# Designing a minibinder against a mannitol phosphotransferase enzyme IIA

A binder for this site has to cover exposed hydrophobic side chains while accommodating the charged groups, amides and backbone atoms around them, all of which can also bond to water. The target is the mannitol-specific phosphotransferase enzyme IIA component from Enterococcus, and the binder is a 73-residue protein with two helices. All structures and binding effects here come from computation, and none is an experimental observation.

Target sequence: MFDFSDIFILLNQSFSDAQTAIEVVGQKLVQAGKIAPEYIPSMQARQQQLSVHIGNYIAIPHGENGSQQWIKEAGMAFVQVPDGVNFGSERHPKLATVLFFVYLTDQKLAGLQEIAFLGTDLTQVMALSDAKTPTEVLTILTETTF

Starting binder: SDLEEEIRAVEKIKEAIERLVDELEEDFDLTEEEQAEFDELKEEMEERFDLIMARLRQKRLETFQGRAGAARQ

In silico complex, binder last:
């Protein structure tokens, strides 16, 4: 069972677009010592190549291939955007209210697996979007693991 | 209709996650042992998605045929 106890949590964020969301959250991850600044444009470029939106209001920002050198402390971040941010285009919008930033340097996929299965349950995604405290977020993430 | 949308959403999530995992695999410089662990996680993920999809398709069939549990046929 994956342990989310060290996940970086940002609640109640608002962003004008996906590139801004990646920039702002990325800068917070830099300040927290998780990534180097060079990881930010890598994540932005990856989103431009093919949206990191996985469906059901979830996006998973992560870097391009070859950007592991910019990861200082591997992990994930949960970012709540209650009003949504578009990770698609104007013509084909892909709204996300739940962002999972991924900065991994090894094969430990358990966290991604749990996010994927949580994402198949729209009720749980909405609960994450509505959560008011980090404890509520952690409860939801740990109760939906099978 | 709502069930059809749920099935399509699960299919899209599965495709997106599989793509992400493939990208990470290309990026990770895995040892033989680490590759075996990675392969086991990928198999586990596929099996769980298959179970979710089987249950949803069973539900769709039961809804079409009313209350009777046609999924056993």
């Amino acid at each position: 069972m994956f342990d989310f106890s060290d996940i970086f949590i940002l609640l109640n964020q608002s962003f004008s677009d996906a590139q801004t969301a990646i920039e702002v959250v990325g800068q917070k991850l830099v300040q927290a010592g998780k990534i180097a600044p060079e990881y930010i444009p890598s994540m932005q470029a990856r989103q431009q190549q093919l949206s990191v939106h996985i469906g059901n209001y979830i996006a998973i920002p992560h870097g391009e291939n070859g950007s592991q050198q910019w990861i200082k402390e591997a992990g994930m971040a949960f970012v709540q955007v209650p009003d949504g941010v578009n990770f698609g285009s104007e013509r084909h919008p892909k709204l996300a209210t739940v962002l999972f930033f991924v900065y991994l340097t090894d094969q430990k996929l358990a966290g991604l697996q749990e996010i994927a299965f949580l994402g198949t349950d729209l009720t749980q995604v909405m609960a994450l979007s509505d959560a008011k405290t980090p404890t509520e977020v952690l409860t939801i993430l740990t109760e939906t693991t099978f | 209709s709502d069930l059809e949308e749920e099935i399509r959403a699960v299919e899209k999530i599965k495709e997106a996650i599989e793509r992400l995992v493939d990208e990470l695999e290309e990026d990770f410089d895995l040892t033989e042992e680490e590759q075996a662990e990675f392969d086991e996680l990928k198999e586990e993920m596929e099996e769980r998605f298959d179970l979710i999809m089987a249950r949803l398709r069973q539900k769709r069939l039961e809804t079409f045929q009313g209350r009777a549990g046609a999924a056993r046929q």

Each candidate is compared with its parent, the best design up to that point. Residues belong to the binder unless identified as the target's.

## Candidate 1

What do Glu6Tyr, Leu20Asn and Glu23Gln do in the first helix?

Result: A large predicted loss, so the parent stays. Its Leu20 rests against target Ile60, His62 and Leu112, and its Glu23 forms a salt bridge with target Arg46, while Glu6 is peripheral. The candidate cannot be placed reliably, perhaps because amides replace both a hydrophobic contact and a paired charge.

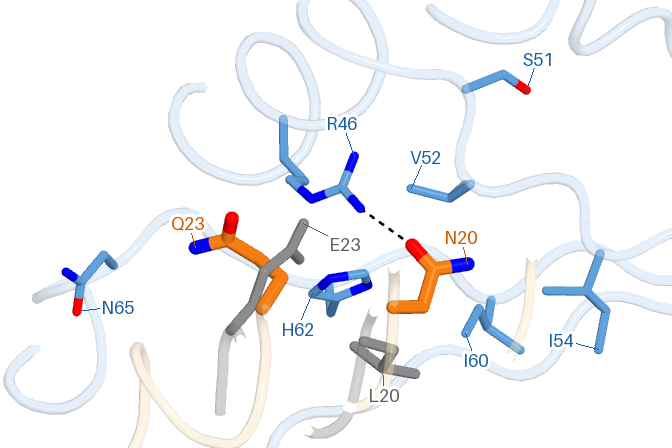
Leu20Asn and Glu23Gln near target Arg46, Ile60 and His62, with old side chains gray, new ones orange and target residues blue. Each close-up shows one of several predicted models, with close polar atoms joined by dashes; a bond that most other predictions lack is treated as absent in the text.

## Candidate 2

How does the binder respond to Ile17Val and Phe28Thr?

Result: The modelled interface deteriorates, and neither is kept. Val17 retains target Ala116 but no longer reaches target Ile54. In the connecting loop, Thr28 hydrogen-bonds to target Gln68 but gives up the ring's packing along target Thr105 to Gln107. Glu34 and Glu37 also lose target Gln107, so reduced coverage is a plausible cause.

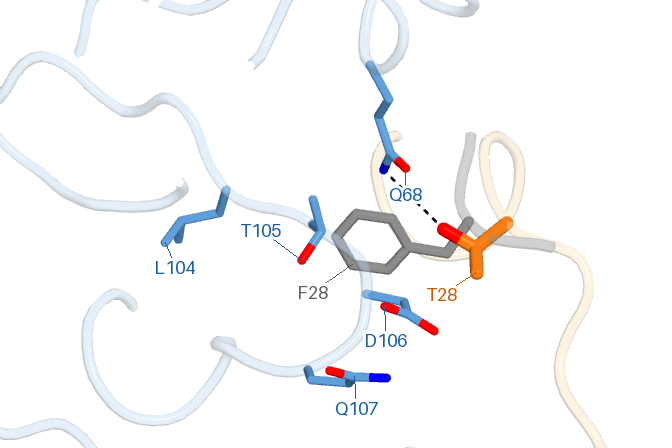
Phe28Thr beside target Gln68 and Leu104 to Gln107.

## Candidate 3

What follows from Glu6Gln, Glu23Ala and Glu34Asp?

Result: This is a poorer predicted binder and is dropped. Ala23 cannot make glutamate's salt bridge to target Arg46 or its hydrogen bond to target His62. Asp34 loses target Gln107, and position 6 loses a marginal contact. The missing Glu23 bonds are a likely cause, though their effect is not isolated.

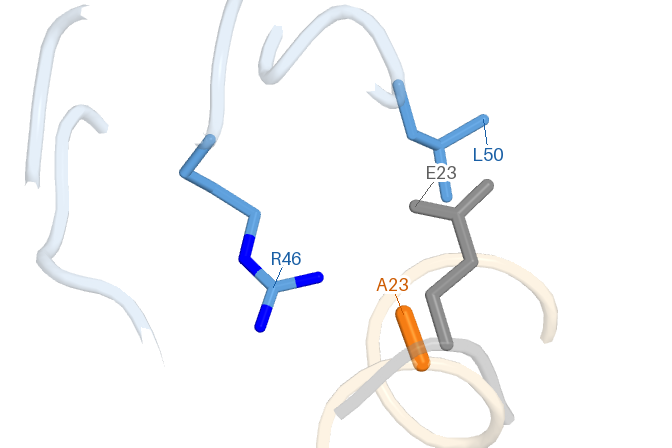
Glu23Ala near target Arg46 and Leu50, with the parent laid onto the new pose.

## Candidate 4

What does Leu20Ile do on its own?

Result: A predicted gain makes this the new parent. Ile20 keeps target Ile60 and His62, while contact with target Leu112 passes to Ile17, and Phe49 leaves target Ala116. Isoleucine is as large as leucine but branches nearer the backbone, suggesting that its shape suits this patch better.

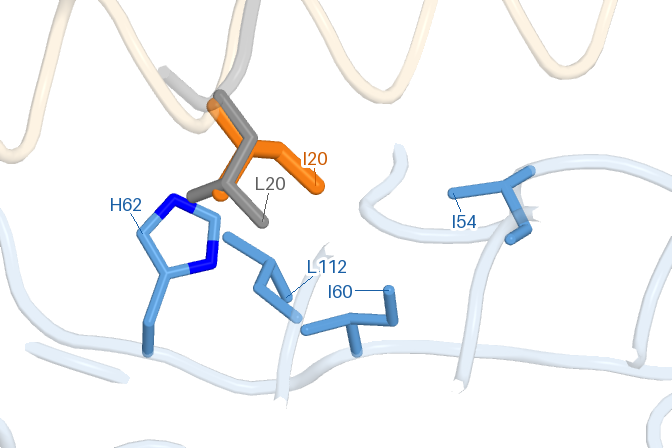
Leu20Ile among target Ile54, Ile60, His62 and Leu112.

## Candidate 5

What is the effect of Asp27Asn, at the end of the first helix?

Result: Predicted binding is about the same, and Asp27 stays. Asparagine preserves the hydrogen bond to the backbone of target Gly66 and adds one to that of target Glu64. The extra bond may simply replace one to water.

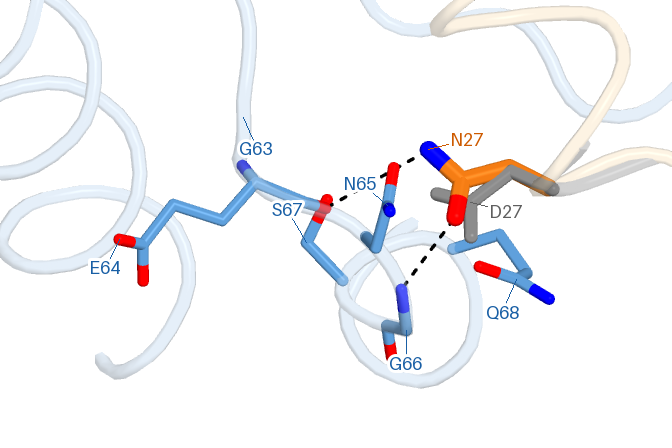
Asp27Asn beside target Gly63 to Gln68.

## Candidate 6

How do Glu23Gln and Phe49Ala fare together?

Result: The pair is expected to reduce affinity sharply and is discarded. Glutamine lacks the charge that pairs with target Arg46, and alanine lacks the ring that meets target Phe117. No dependable pose emerges, possibly because two separate parts of the interface are disturbed at once.

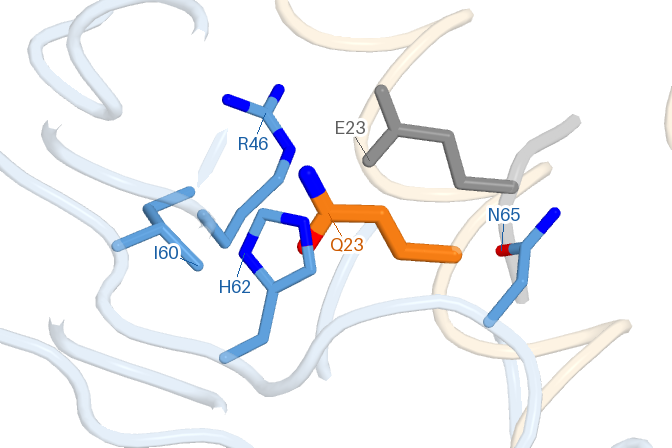
Glu23Gln near target Arg46 and His62, with the candidate laid onto the parent's pose.

## Candidate 7

What happens with Arg19Lys, Leu24Lys and Phe38Tyr?

Result: The candidate is expected to be a much weaker binder, so the parent stands. Before the change, Arg19 meets target Leu50, Leu24 grazes target Val102 and Leu112, and Phe38 lies against target Gln107 and Leu109. Afterwards the binding position is uncertain. Lys24 may put a charge in hydrophobic surroundings, although the other substitutions could contribute.

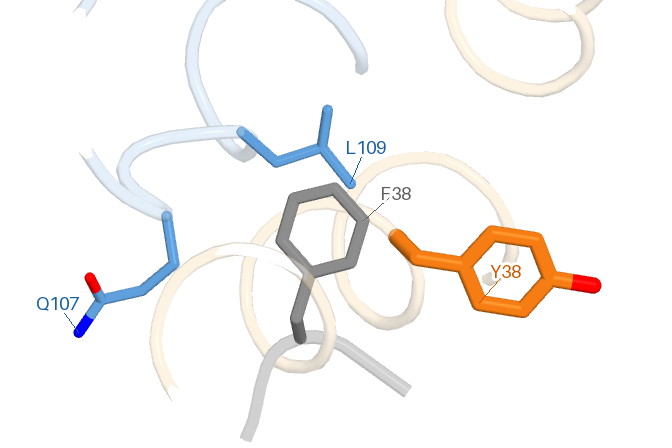
Phe38Tyr near target Gln107 and Leu109, with the candidate laid onto the parent's pose.

## Candidate 8

What comes of Ile20Arg with Phe28Tyr?

Result: The modelled interface deteriorates severely, leaving no reliable pose, and both are dropped. Arginine brings a long, charged chain to where isoleucine fits against target Ile60 and His62. That seems more disruptive than a hydroxyl added beside target Leu104 to Gln107, but the effects cannot be separated.

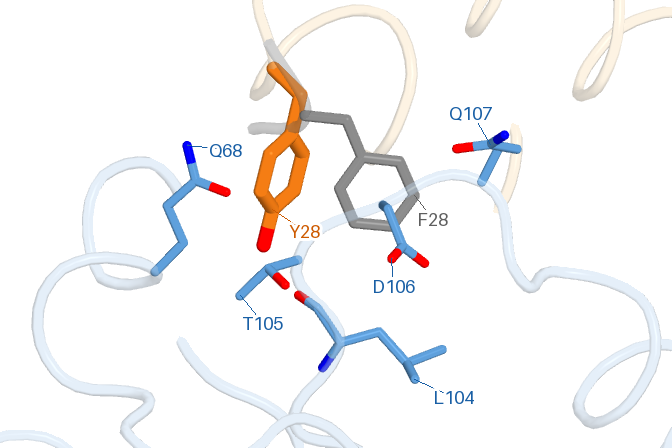
Phe28Tyr near target Gln68 and Leu104 to Gln107, with the candidate laid onto the parent's pose.

## Candidate 9

What does Leu51Phe do in the second helix?

Result: Expected affinity hardly moves, and Leu51 remains. Leucine touches the target's terminal Phe146, whereas phenylalanine finds no steady partner, so that contact appears dispensable.

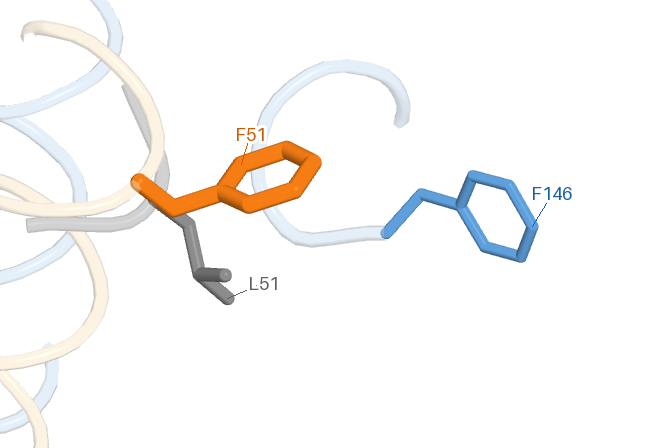
Leu51Phe near target Phe146.

## Candidate 10

How does Asp27Gly affect the design?

Result: The prediction is essentially unchanged, and the parent is retained. Glycine loses the hydrogen bond to target Gly66 and only brushes target Asn65 and Gln68. Aspartate's bonding here apparently brings little net benefit.

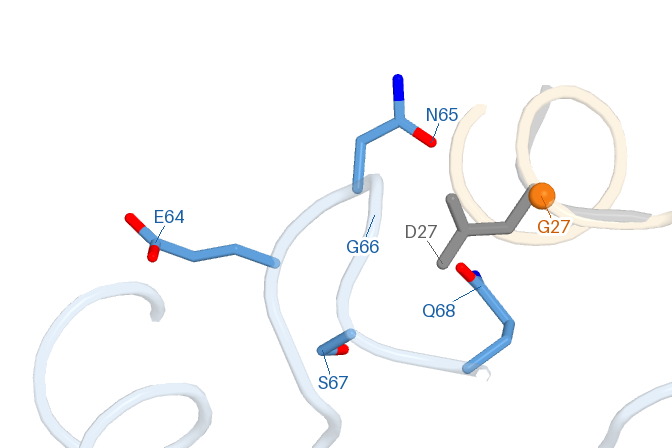
Asp27Gly beside target Glu64 to Gln68.

## Candidate 11

What do two tryptophans, Arg19Trp and Leu41Trp, bring?

Result: There is no clear predicted change, and neither is adopted. Trp19 meets target Leu50 as arginine does. Trp41 spreads from target Leu109 onto Ala110 and Gln113, while Phe28 loses target Leu104. Both positions seem to accept bulk without profiting from it.

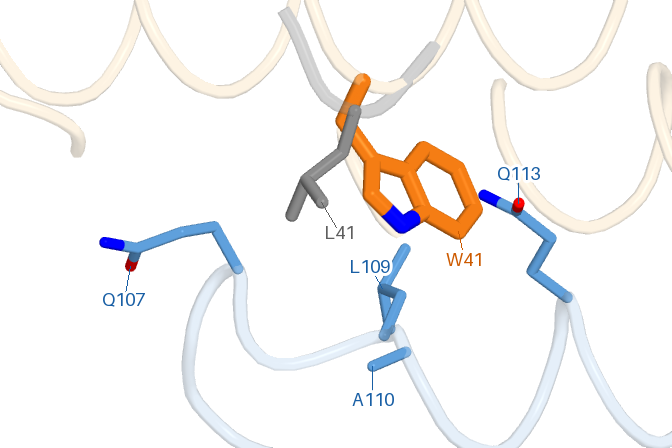
Leu41Trp near target Leu109, Ala110 and Gln113.

## Candidate 12

How do Phe28Met and Ile52Leu compare with the parent?

Result: Together they are expected to enhance affinity, and both are carried forward. Met28 keeps target Asp106 and Gln107 but loses Leu104 and Thr105 of the same loop. Leu52 stays on target Phe117 and exchanges target Phe146 for Thr120, while Arg48 gains a hydrogen bond to target Gln113. The second helix may sit better, but neither substitution can take sole credit.

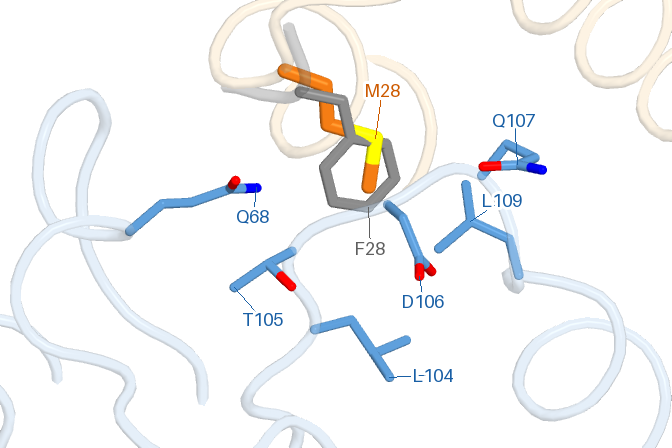
Phe28Met beside target Gln68, Leu104 to Gln107 and Leu109.

## Candidate 13

What changes with Lys12Glu and Asp27Ser?

Result: Predicted affinity stays level, so the parent continues. Where Lys12 only grazes target Ile54, Glu12 lies against it and forms a salt bridge with target Lys94. Ser27 gives up hydrogen bonds to the backbone of target Gly66 to Gln68. These changes may cancel, or each may matter little.

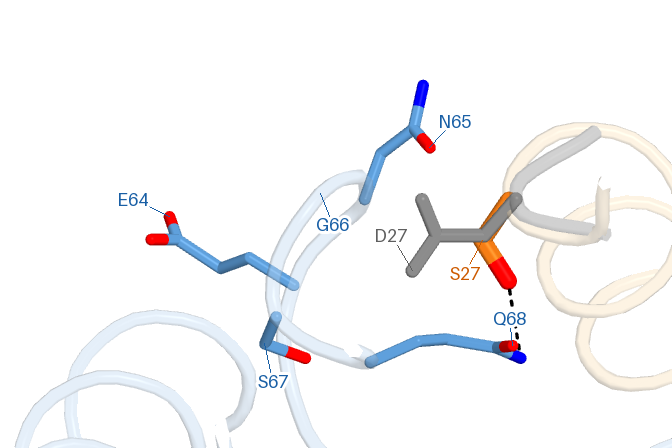
Asp27Ser beside target Glu64 to Gln68.

## Candidate 14

What is the consequence of Glu26Ala?

Result: Modelled binding is comparable, and Glu26 stays. Alanine loses only a glancing contact with target Asn65, consistent with a position on the rim.

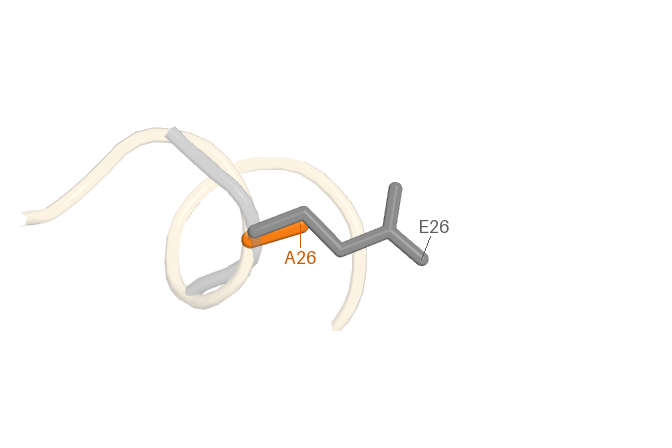
Glu26Ala, with no target residue close enough to draw.

## Candidate 15

How does the design take Glu37Ala and Ala70Thr?

Result: They are predicted to be neutral and are not kept. Neither original residue has a steady target partner in this parent. Ala37 just reaches target Gln107, and Thr70, in the tail, remains uninvolved.

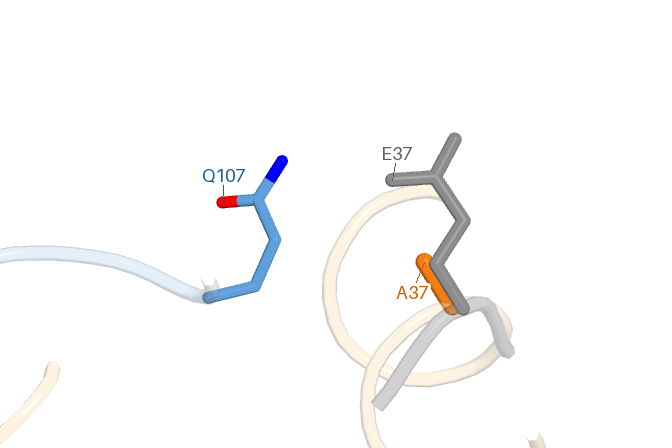
Glu37Ala near target Gln107.

## Candidate 16

What do Asp27Ser, Phe38Val and Ala71Ser do together?

Result: This is a better predicted binder and becomes the parent. Ser27 replaces aspartate's bonds to the target backbone with a hydrogen bond to target Gln68. Val38 keeps target Gln107 but releases target Leu109, Val21 gains target Leu112, and Ser71 makes no steady contact. Since Asp27Ser also appears in a neutral pair, the smaller Val38 may be letting the helices settle, though this is not tested alone.

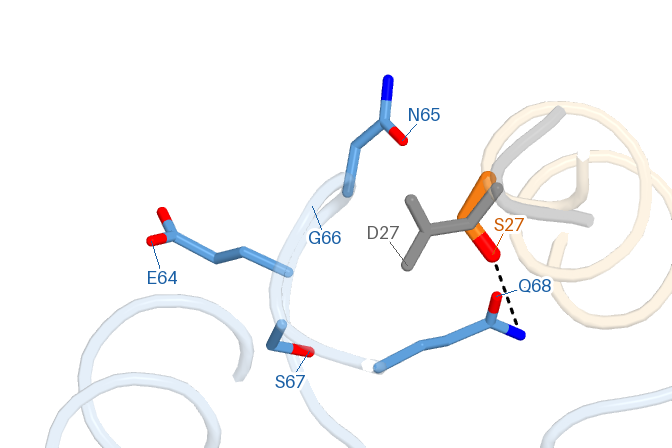
Asp27Ser with target Asn65, Gly66 and Gln68.

## Candidate 17

What follows from Glu26Ser, Leu61Glu and Gln65Leu?

Result: Expected binding is much the same, and the parent stands. Position 26 skims target Asn65 before and after, while the other two, far along the second helix, have no lasting target contact in either form.

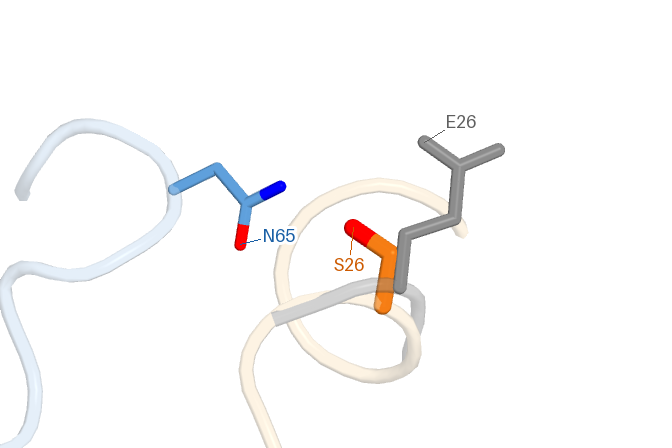
Glu26Ser near target Asn65.

## Candidate 18

How do Ala9Lys and Ser27Ala affect the first helix's fit?

Result: A predicted loss, and both are set aside. Ala27 lacks serine's hydroxyl, although a backbone hydrogen bond links it to target Gln68. Lys9 only brushes target Asn56, as alanine does, but Lys12 loses target Gly55 and Ile13 loses target Gly119. Glycine is tolerated at position 27 in an earlier parent, so Lys9 may be involved, but the contacts do not settle the cause.

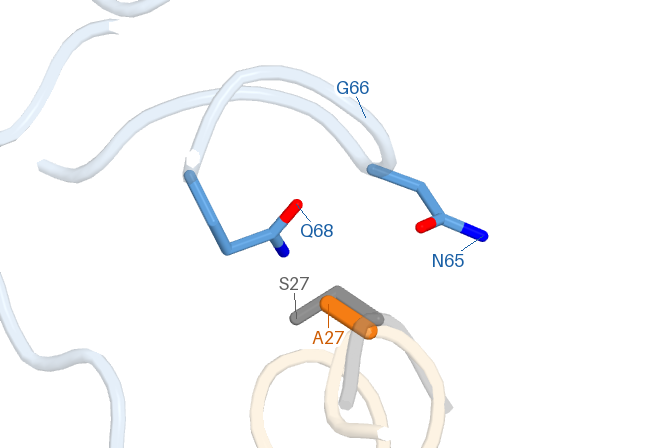
Ser27Ala beside target Asn65, Gly66 and Gln68.

## Candidate 19

What happens with Lys12Tyr, Ala16Glu and Glu44Asp?

Result: Predicted affinity is similar, and none is adopted. Tyr12 replaces a like-charge approach to target Lys94 with a hydrogen bond, Glu16 keeps alanine's contact with target Ile54, and the shorter Asp44 nearly loses target Gln113. Any benefit at position 12 may be small or offset.

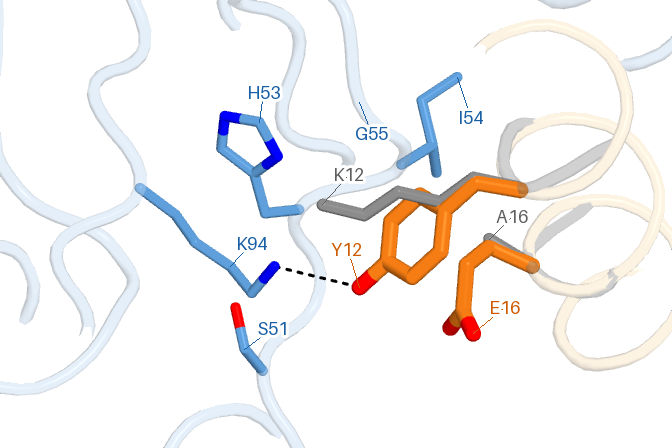
Lys12Tyr and Ala16Glu near target Ile54, Gly55 and Lys94.

## What does this target want from a binder?

The best design is candidate 16, which is expected to be a much stronger binder than the starting one. It carries Leu20Ile, Asp27Ser, Phe28Met, Phe38Val, Ile52Leu and Ala71Ser.

Final binder: SDLEEEIRAVEKIKEAIERIVDELEESMDLTEEEQAEVDELKEEMEERFDLLMARLRQKRLETFQGRAGASRQ

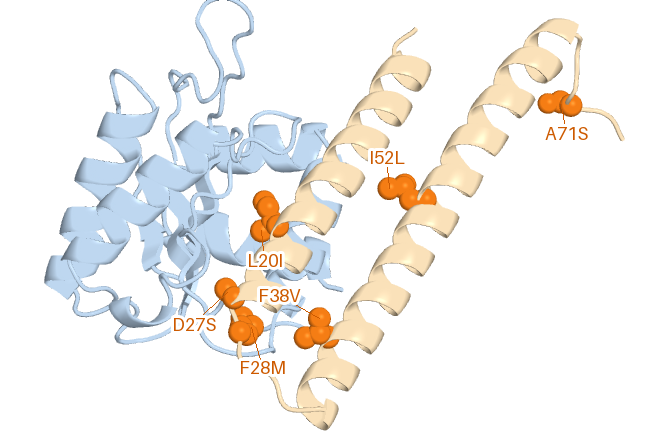
The final complex, with the target pale blue, the binder pale orange and side chains that differ from the start as orange spheres.

The predictions favor a hydrophobic face on the first helix, with Ile13 against target Ile54 and Ala116, Ile17 and Val21 against target Leu112, and isoleucine in preference to leucine at position 20, against target Ile60 and His62. Beside this face they favor keeping the acidic Glu23, which bonds to target Arg46 and His62.

Along target Leu104 to Gln107, the preferred combination has a sizeable nonpolar Met28 and a compact Val38. On the second helix, Met45, Phe49 and Leu52 gather around target Phe117, and Arg48 pairs with target Glu114.

The predictions argue against polar or charged residues at positions 20 and 24, removing the charge at 23, and shrinking 17, 28 or 49 to valine, threonine or alanine respectively, although each warning rests on combined substitutions. Extra polar bonds at positions 12 and 27, or extra bulk at 19 and 41, bring no consistent predicted gain.